An isoleucine on a strand near the N-terminus of the target lay at the centre of the site, where side chains from the binder's helices and first strand converged. The target was an EthD domain-containing protein from Burkholderiales, and its partner was a 93-residue minibinder.

Target sequence: MSTLSAIADVKQADSILIHQPGVLFVMNDVPKGMEEEFTRWYHEEHLVERLALPGFLRARRYRSVDGQPNYMVVYDCQTVEVLRSAPYRQRLADPSPWTKKIMPHFLNMERSACRETWSSGMGTGGAAIVAHCKPIHGREEDARRFIREEFGPRLMRNACNVRIALWETDPAVTNVANVERELRPAADMVADWVLFIESTDLGQVALALHSQVMEGEGARTGLLLGSWLRYQLIYENRASGTPCR

Starting binder sequence: MKTKKEEIKEILKEILRAALEEGDKEKVLELAKKFDKFTLEEIAEGFRELREELIRKGQYRRATIDIFKNGKELVLYMLPEYENAVDIKPLKK

Co-folded model of the target and the binder:
Amino acid sequence: MSTLSAIADVKQADSILIHQPGVLFVMNDVPKGMEEEFTRWYHEEHLVERLALPGFLRARRYRSVDGQPNYMVVYDCQTVEVLRSAPYRQRLADPSPWTKKIMPHFLNMERSACRETWSSGMGTGGAAIVAHCKPIHGREEDARRFIREEFGPRLMRNACNVRIALWETDPAVTNVANVERELRPAADMVADWVLFIESTDLGQVALALHSQVMEGEGARTGLLLGSWLRYQLIYENRASGTPCR
Amino acid sequence: MKTKKEEIKEILKEILRAALEEGDKEKVLELAKKFDKFTLEEIAEGFRELREELIRKGQYRRATIDIFKNGKELVLYMLPEYENAVDIKPLKK
């Protein structure tokens, strides 16, 4: 049942819907000799094109501190439906000559269209601490409750952590076929859930996370947590705020 | 004594908490019934004021709210990036 079907049903009666924000979460590498052109392509063309689309609000590029993939991009969108909207799909169907040159060289690509289902804190930090995670099947609400009521608040007690968000991948939106995906040499990896922490200090966050992280607690919490990855913000740009309908 | 605007702002705060902090869809629907006595234009004006207040205080939440009432759709943008906070349009047939 699609979001459009749910909206049509609601139009027949008085009602209310709350839409969570959308996030496009991207990670990749490029060959060593291509990093300068990859950066120019993002800054001069690709992010500008994305931010011109209805419903794209902000784009942030990050570089890894200590792992791979070396690059992460986070797009804030009005809702996840932006990422299967007609304007977005039309843009992906007609990549520029530069995009056709660059994307065949993408390595270790991960792309997930997500709903931001919970967040706490209002700050923006120059450091991002990111973990892939997954609910135990059938325990999704337990895992959400653990994050919202216990784990997230505990992490946020460290004053350097200024915001935390939970991103849950929407597989139907993520898997919409497009020409840009066909340019990339391998299938994109797709996240289940992502915990995204914005911080002012990568070192203290790492220590706090280690001391507070799951000590074999998957069965109790319903959450399987991957390794923390650390990224530094290197670029941010914002859209004019055109709403997607 | 509360004005209509003040009452609407309190209802909106409760709805946002129920939806975004508590994850309680049934409570959201219950709270939304309190809008039955207000027009969409009145709800929009209350939201506009609440949004400015929350953004100024750094307490906003990132969400979009659709309210459907009397054959019209009111869209409320709790996203500071949008220049316009609200939109009201007729539902298509």
């Amino acid at each position: 049942m699609s979001t459009l079907s749910a909206i049509a049903d609601v139009k027949q009666a008085d009602s209310i819907l709350i839409h969570q924000p959308g996030v496009l979460f991207v990670m990749n590498d490029v060959p060593k000799g291509m990093e300068e052109e990859f950066t120019r392509w993002y800054h001069e063309e690709h992010l500008v094109e994305r931010l011109a689309l209805p419903g794209f609000l902000r784009a942030r590029r990050y570089r890894s501190v200590d792992g791979q993939p070396n690059y992460m991009v986070v797009y804030d969108c009005q809702t996840v439906e932006v990422l299967r909207s007609a304007p977005y799909r039309q843009r992906l169907a007609d990549p520029s000559p530069w995009t056709k040159k660059i994307m065949p060289h993408f390595l270790n690509m991960e792309r997930s269209a997500c709903r931001e289902t919970w967040s706490s804190g209002m700050g923006t930090g120059g450091a991002a601490i990111v973990a892939h995670c997954k609910p135990i099947h059938g325990r999704e609400e337990d895992a959400r409750r653990f994050i919202r009521e216990e784990f997230g608040p505990r992490l946020m007690r460290n004053a350097c952590n200024v915001r935390i968000a939970l991103w849950e991948t929407d597989p139907a939106v993520t898997n919409v076929a497009n020409v840009e995906r066909e340019l990339r040499p391998a299938a994109d990896m797709v996240a289940d859930w992502v915990l995204f922490i914005e911080s002012t200090d990568l070192g203290q966050v790492a220590l706090a996370l280690h001391s507070q992280v799951m000590e074999g607690e998957g069965a109790r919490t319903g959450l399987l947590l991957g390794s923390w990855l650390r990224y530094q913000l290197i670029y941010e740009n914002r859209a004019s705020g055109t709403p997607c309908r | 004594m509360k004005t209509k605007k003040e009452e609407i702002k309190e209802i909106l705060k409760e709805i946002l908490r129920a939806a975004l902090e508590e994850g309680d869809k049934e409570k959201v629907l219950e709270l939304a019934k309190k809008f039955d006595k207000f027009t969409l234009e009145e709800i929009a004006e209350g939201f506009r004021e609440l949004r400015e207040e929350l953004i100024r205080k750094g307490q906003y939440r990132r969400a979009t709210i659709d309210i459907f009432k009397n054959g019209k759709e009111l869209v409320l943008y709790m996203l500071p990036e949008y220049e316009n906070a609200v939109d009201i349009k007729p539902l298509k047939k």

That isoleucine was Ile16. The binder's first strand ran alongside it, forming backbone hydrogen bonds with target Ser15, Leu17 and His19. Each step made one or more substitutions in the parent, the best design up to that point. All structures and outcomes here came from a structure prediction model rather than from measurement, and real binding may differ.

## Step 1: I65K

Ile65, in the binder's first strand, rested against target Ile16 and Ile18 and was replaced by lysine. All told, the I65K variant was predicted to bind the target far more weakly than the parent. It could not be placed reliably on the target. The likely cost was that of bringing a charge, which prefers water, against a pair of hydrocarbon side chains.

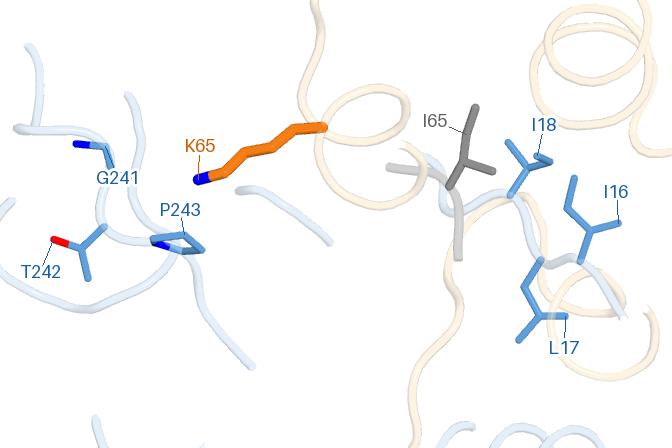
I65K is laid onto the parent's pose near target Ile16, Leu17 and Ile18, with the old side chain gray, the new one orange and target residues blue. The close-ups each come from a single predicted structure, whose polar contacts are dashed; the text counts only contacts that most of the models share.

## Step 2: I65N

The same isoleucine, with its contacts to target Ile16 and Ile18, was next exchanged for the neutral asparagine. For I65N, predicted binding to the target was much lower, and again no dependable complex emerged. Charge alone therefore could not explain both results. More probably, neither polar residue could replace the branched, nonpolar surface of isoleucine.

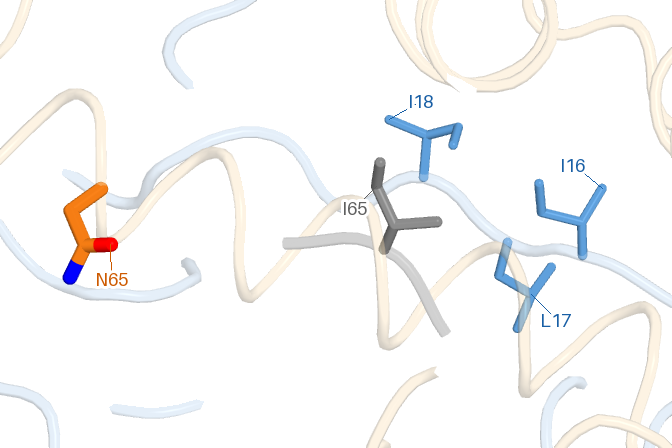
I65N is overlaid on the parent's pose beside target Ile16, Leu17 and Ile18.

## Step 3: I67E and K89L

Binder Ile67 also lay against target Ile16, while Lys89, in the third strand, sat near the like charge of target Arg245. When the variant carrying I67E and K89L was assessed, it was predicted to bind far less strongly than the parent. Its position on the target was unresolved. A carboxylate beside Ile16 plausibly cost more than any relief of repulsion could repay, although neither substitution was tested alone.

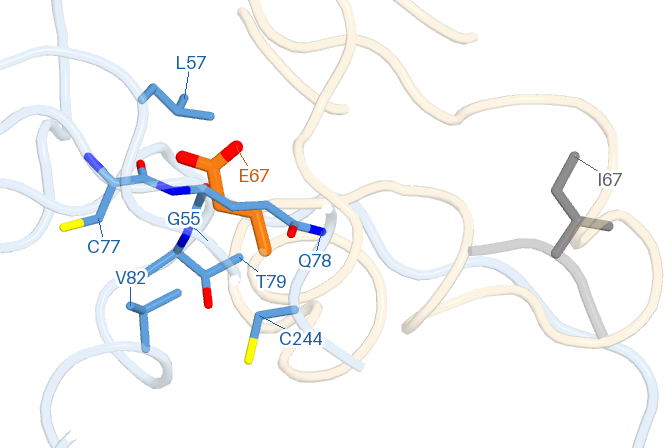
I67E is superimposed on the parent's pose, with target Leu57, Cys77, Gln78 and Thr79 among the residues drawn.

## Step 4: D66M and E81W

Binder Asp66 paired through its backbone with target Leu17 and hydrogen-bonded to His19. Glu81, in a binder loop, only grazed target Arg238. The variant with D66M and E81W showed greatly reduced binding in the prediction, and no trustworthy bound structure was obtained. Each substitution traded an acid for a larger, mostly nonpolar group, and either could have been responsible.

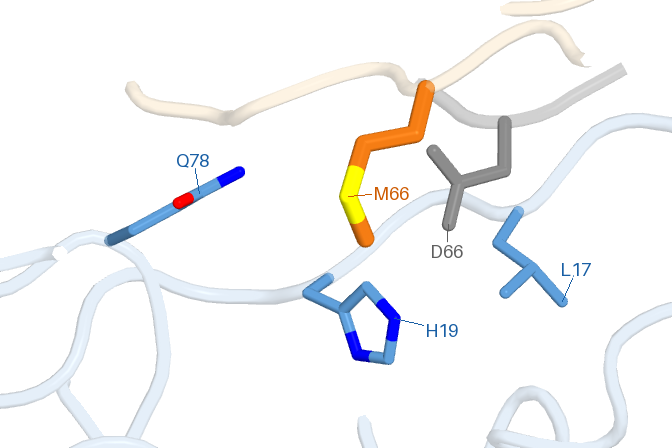
D66M is shown with target Leu17, His19 and Gln78.

## Step 5: E81L

Binder Glu81, at the fringe of target Arg238, was now changed on its own to leucine. The predicted consequence of E81L was severely weakened binding, with no well-defined complex. So marginal a contact did not explain so large an effect, though attraction between opposite charges can act without close packing.

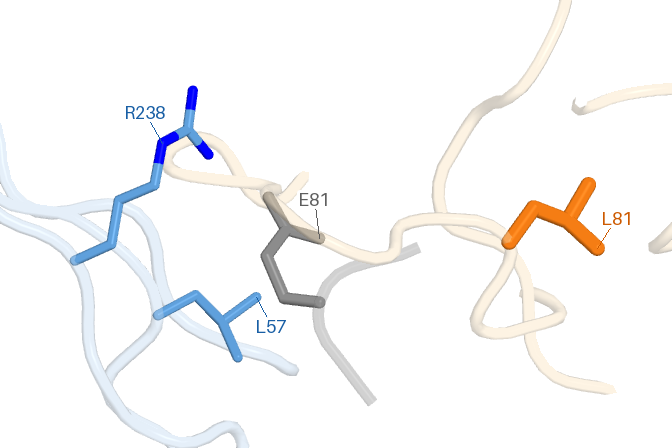
E81L is laid onto the parent's pose near target Leu57 and Arg238.

## Step 6: T64A

Thr64, in the binder's first strand, shared a backbone hydrogen bond with target His19 and was shortened to alanine. All told, the T64A variant was expected to bind the target more weakly. Its docking was uncertain. Alanine can make the same backbone bond, so the loss may have reflected threonine's greater preference for an extended strand.

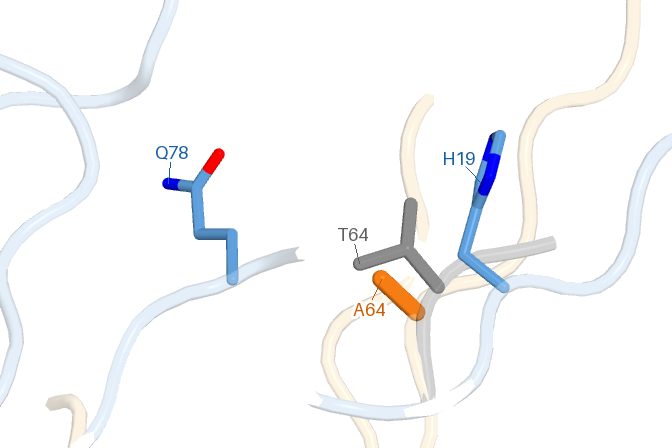
T64A appears beside target His19 and Gln78.

## Step 7: I65R and Y77D

In the parent, Ile65 covered target Ile16 and Ile18, and Tyr77, in the second strand, leaned on target Pro243 and hydrogen-bonded to Arg245. For I65R with Y77D, computed binding was far lower. No reliable pose was found. Arginine probably suited the isoleucine patch no better than lysine or asparagine had, but the missing tyrosine ring may also have contributed.

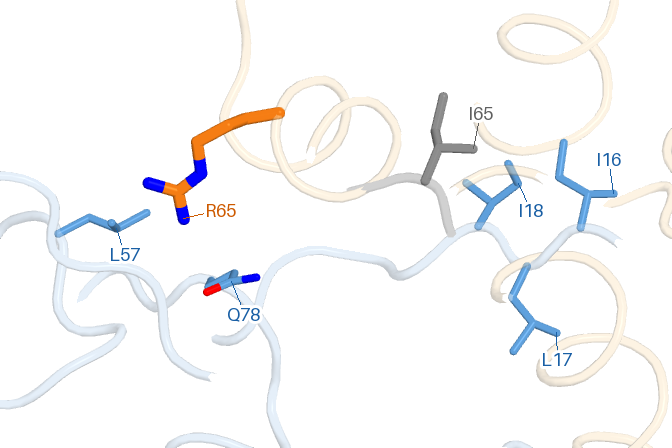
I65R is overlaid on the parent's pose with target Ile16, Leu17, Ile18, Leu57 and Gln78.

## Step 8: Y77K and E81W

This step replaced binder Tyr77, the partner of target Pro243 and Arg245, together with Glu81, which brushed target Arg238. On assessment, the variant with Y77K and E81W was predicted to bind less strongly than the parent. The model left its placement in doubt. Both substitutions made the binder more positive near target arginines, a possible penalty that could not be apportioned between them.

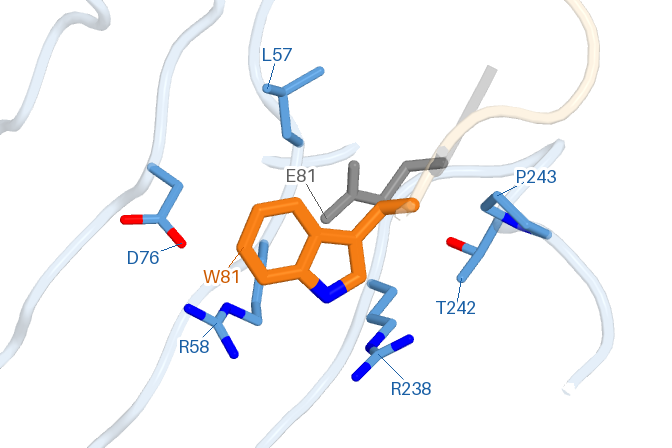
E81W is shown among target Leu57, Arg58, Asp76, Arg238 and Pro243.

## Step 9: L20E and E21R

Leu20 and Glu21, in the binder's first helix, made only glancing contact with target Ile18 and Arg148, respectively. The variant with L20E and E21R showed essentially unchanged predicted binding, and the starting design remained the parent.

Neither new side chain engaged the target consistently. Elsewhere, binder Val28 met target Ile16, and binder Arg61 and Tyr82 hydrogen-bonded to the backbones of target Ser119 and Gly241, without net benefit. The two helix positions seemed peripheral enough in this pose to tolerate the new charges.

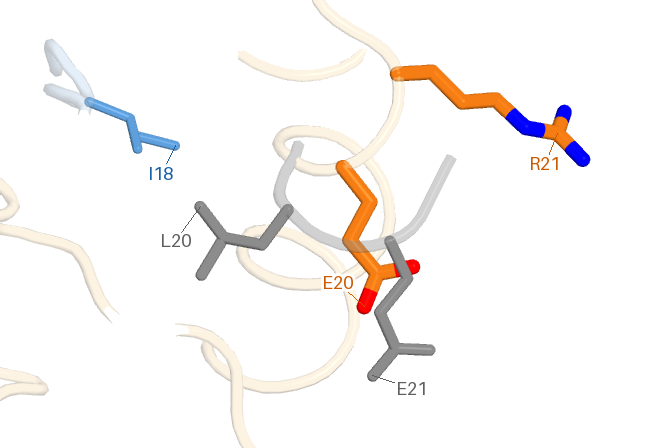
L20E and E21R are drawn with target Ile18.

## Step 10: E81Q

Glutamine kept the approximate shape of binder Glu81, the loose neighbour of target Arg238, while removing its charge. The consequence of E81Q was weakened binding in the model, which gave no secure bound arrangement. Leucine, tryptophan and glutamine at this position had all appeared in poorer variants, suggesting that the negative charge itself was useful.

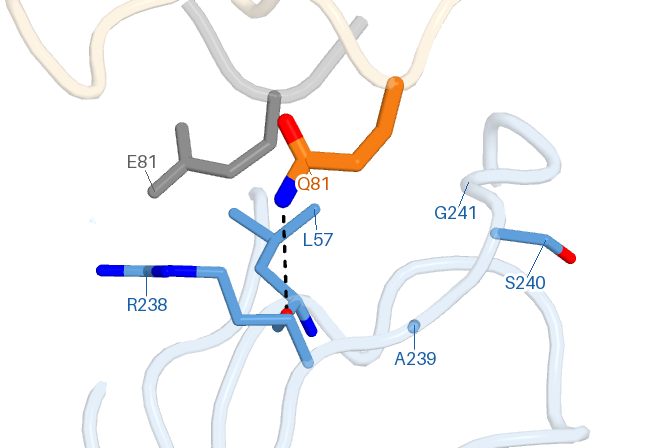
E81Q appears with target Leu57 and the stretch from Arg238 to Gly241.

## Step 11: A19I and F68S

Ala19, in the binder's first helix, touched target Ile18. Binder Phe68 lay across target Lys11, Ser15 and Leu17 and paired with the Ser15 backbone. All told, the variant with A19I and F68S was predicted to bind much more weakly. Its contacts could not be established. Isoleucine may have crowded a space suited to alanine, serine may have left the ring's footprint bare, or both.

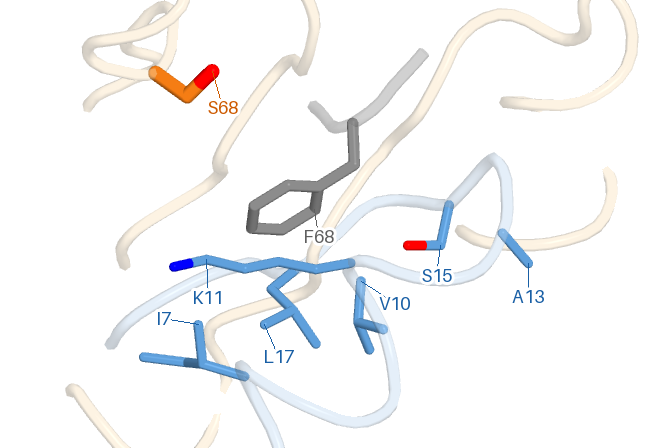
F68S is superimposed on the parent's pose near target Val10, Lys11, Ser15 and Leu17.

## Step 12: N70D and Y82R

Both substitutions fell in binder loops, where Asn70 made a backbone hydrogen bond to target Asp14 and Tyr82 rested on target Leu57 and Pro243. For N70D with Y82R, predicted binding was far higher, and this variant became the parent.

Arg82 retained the contact with Leu57, while Asp70 sat close to the like charge of Asp14. These contacts did not explain the gain, and neither substitution could be credited separately.

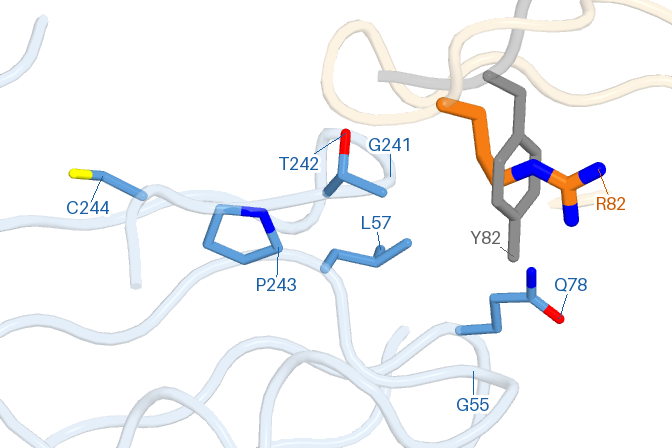
Y82R is shown with target Leu57, Gln78 and the segment from Gly241 to Cys244.

## Step 13: K69L and R82Y

In the new parent, Lys69 of the first strand scarcely reached target Asp14, and Arg82 lay on target Leu57. When K69L and R82Y were assessed together, the variant was predicted to bind far less strongly than the parent and was set aside. It had no convincing pose. Since tyrosine at position 82 had allowed a defined complex at the start, losing a positive charge near target Asp14 and binder Asp70 may have mattered, though the reversion could have shared the cost.

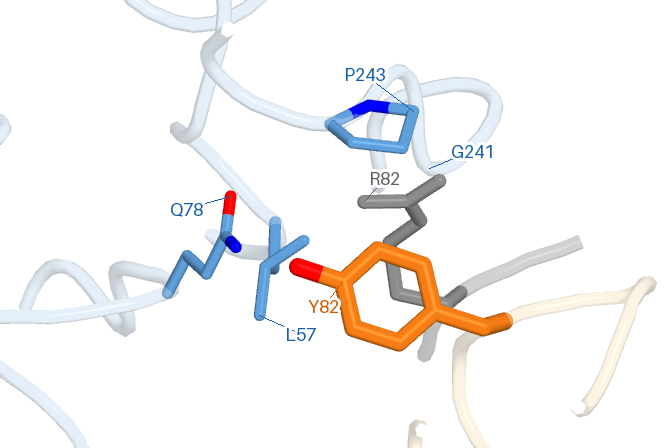
R82Y is drawn beside target Leu57, Gln78, Gly241 and Pro243.

## Step 14: R82Y and D87E

Binder Arg82, on target Leu57, was again returned to tyrosine, this time alongside a change at Asp87, a third-strand residue with no persistent target contact. The variant with R82Y and D87E showed improved computed binding and became the parent.

Tyr82 nestled against target Leu57, Gln78 and Gly241 through Pro243, hydrogen-bonding to Gln78. Glu87 formed a salt bridge with target Arg245, plausibly because its extra methylene supplied the reach. Binder Tyr77 regained target Pro243, whereas Tyr60 left target Met122 and Arg62 parted from target Glu116 and Arg163. The individual contributions remained unknown, but arginine at position 82 was evidently dispensable in this setting.

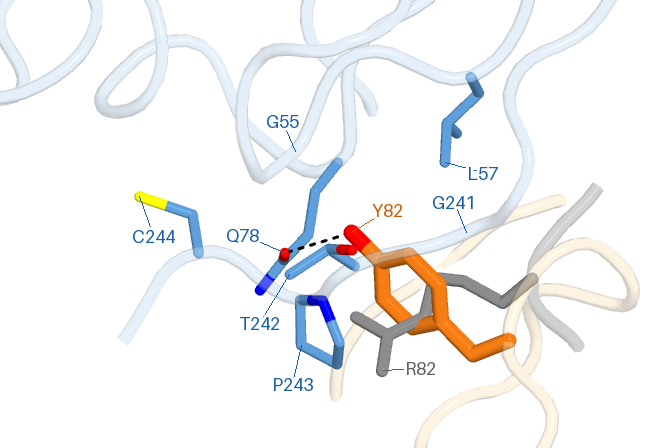
R82Y appears among target Leu57, Gln78, Gly241, Thr242 and Pro243.

## Step 15: D66S

Binder Asp66, bonded to the backbone of target Leu17 and to His19, was replaced by serine. The expected consequence of D66S was sharply weakened binding, so the parent was retained.

Ser66 kept both interactions, but others changed. Binder Arg61, Leu79 and Glu81 lost touch with target Ser119, Gln78 and Leu57, respectively, and binder Arg62 formed a salt bridge with target Asp76 while approaching Arg163. The aspartate's charge may have helped to organize the wider interface, an inference also consistent with the earlier methionine variant.

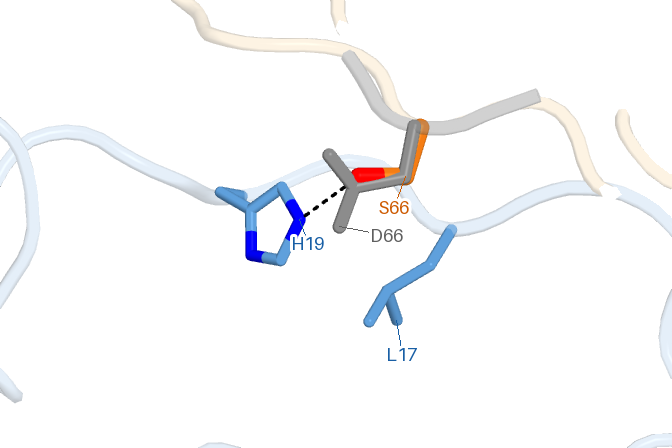
D66S is shown next to target Leu17 and His19.

## Step 16: R62P

Arg62, in the loop before the binder's first strand, touched target Pro21 and lay near the positive charges of target Arg58 and Arg238. It was replaced by proline. All told, the R62P variant was predicted to bind the target more strongly, and it was carried forward.

The binder shifted on the target. Pro62 fitted against target Pro21, Glu116, Thr117 and Trp118 and made a backbone hydrogen bond to Gln20. Binder Ile15 and Leu20 reached target Ile18 and Gln20, and Tyr60 bonded to the backbone of target Gly121. In exchange, binder Arg61 left target Ser119 and Met122, and Thr64 no longer packed against target His19. Relief of repulsion and a compact, stiffer loop were both plausible reasons for the gain.

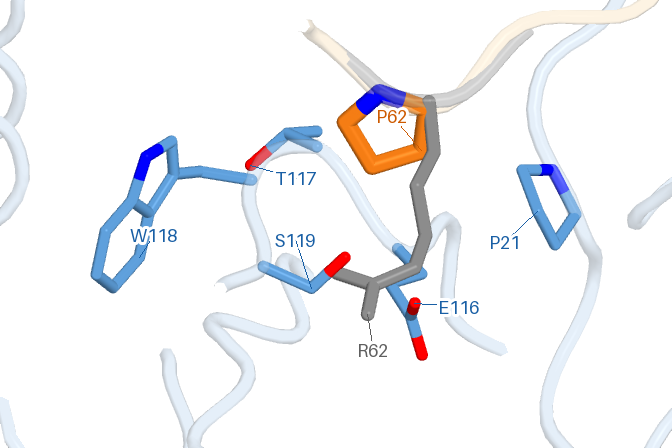
R62P is shown with the old binder laid onto the new pose, near target Pro21 and Glu116 through Ser119.

## The resulting interface

The best design overall was that of step 16, which carried R62P, N70D and D87E. Its interface was modelled with confidence, and its predicted binding was far stronger than that of the starting design.

Final binder sequence: MKTKKEEIKEILKEILRAALEEGDKEKVLELAKKFDKFTLEEIAEGFRELREELIRKGQYRPATIDIFKDGKELVLYMLPEYENAVEIKPLKK

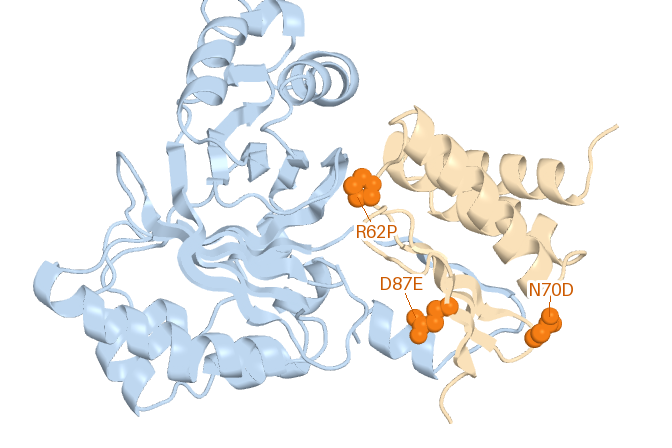
The whole final complex is shown with the target pale blue, the binder pale orange and the side chains that differ from the start as orange spheres.

The predictions favored a binder strand paired with target Ser15, Leu17 and His19, and a nonpolar cover over target Ile16 and Ile18. Binder Ile65 and Ile67 supplied that cover with Ile15, Ala19, Val28 and Ala32 from the helices, while Phe68 lay on target Ser15 and Leu17. Along the binder strand, threonine was preferred at position 64 and aspartate at 66.

Around this core, the predictions favored proline at binder position 62 and glutamate at 81, which finally formed a salt bridge with target Arg163. Tyr82 lay against target Pro243 and Arg245, though arginine was also accommodated at that position. Asp70 and Glu87 were supported only as parts of paired substitutions, and neither was among the final contacts. The changes to avoid, by these predictions, were polar or charged groups facing the target's isoleucines, removal of the acids at binder positions 66 and 81, and, more tentatively, added positive charge near the target's arginines.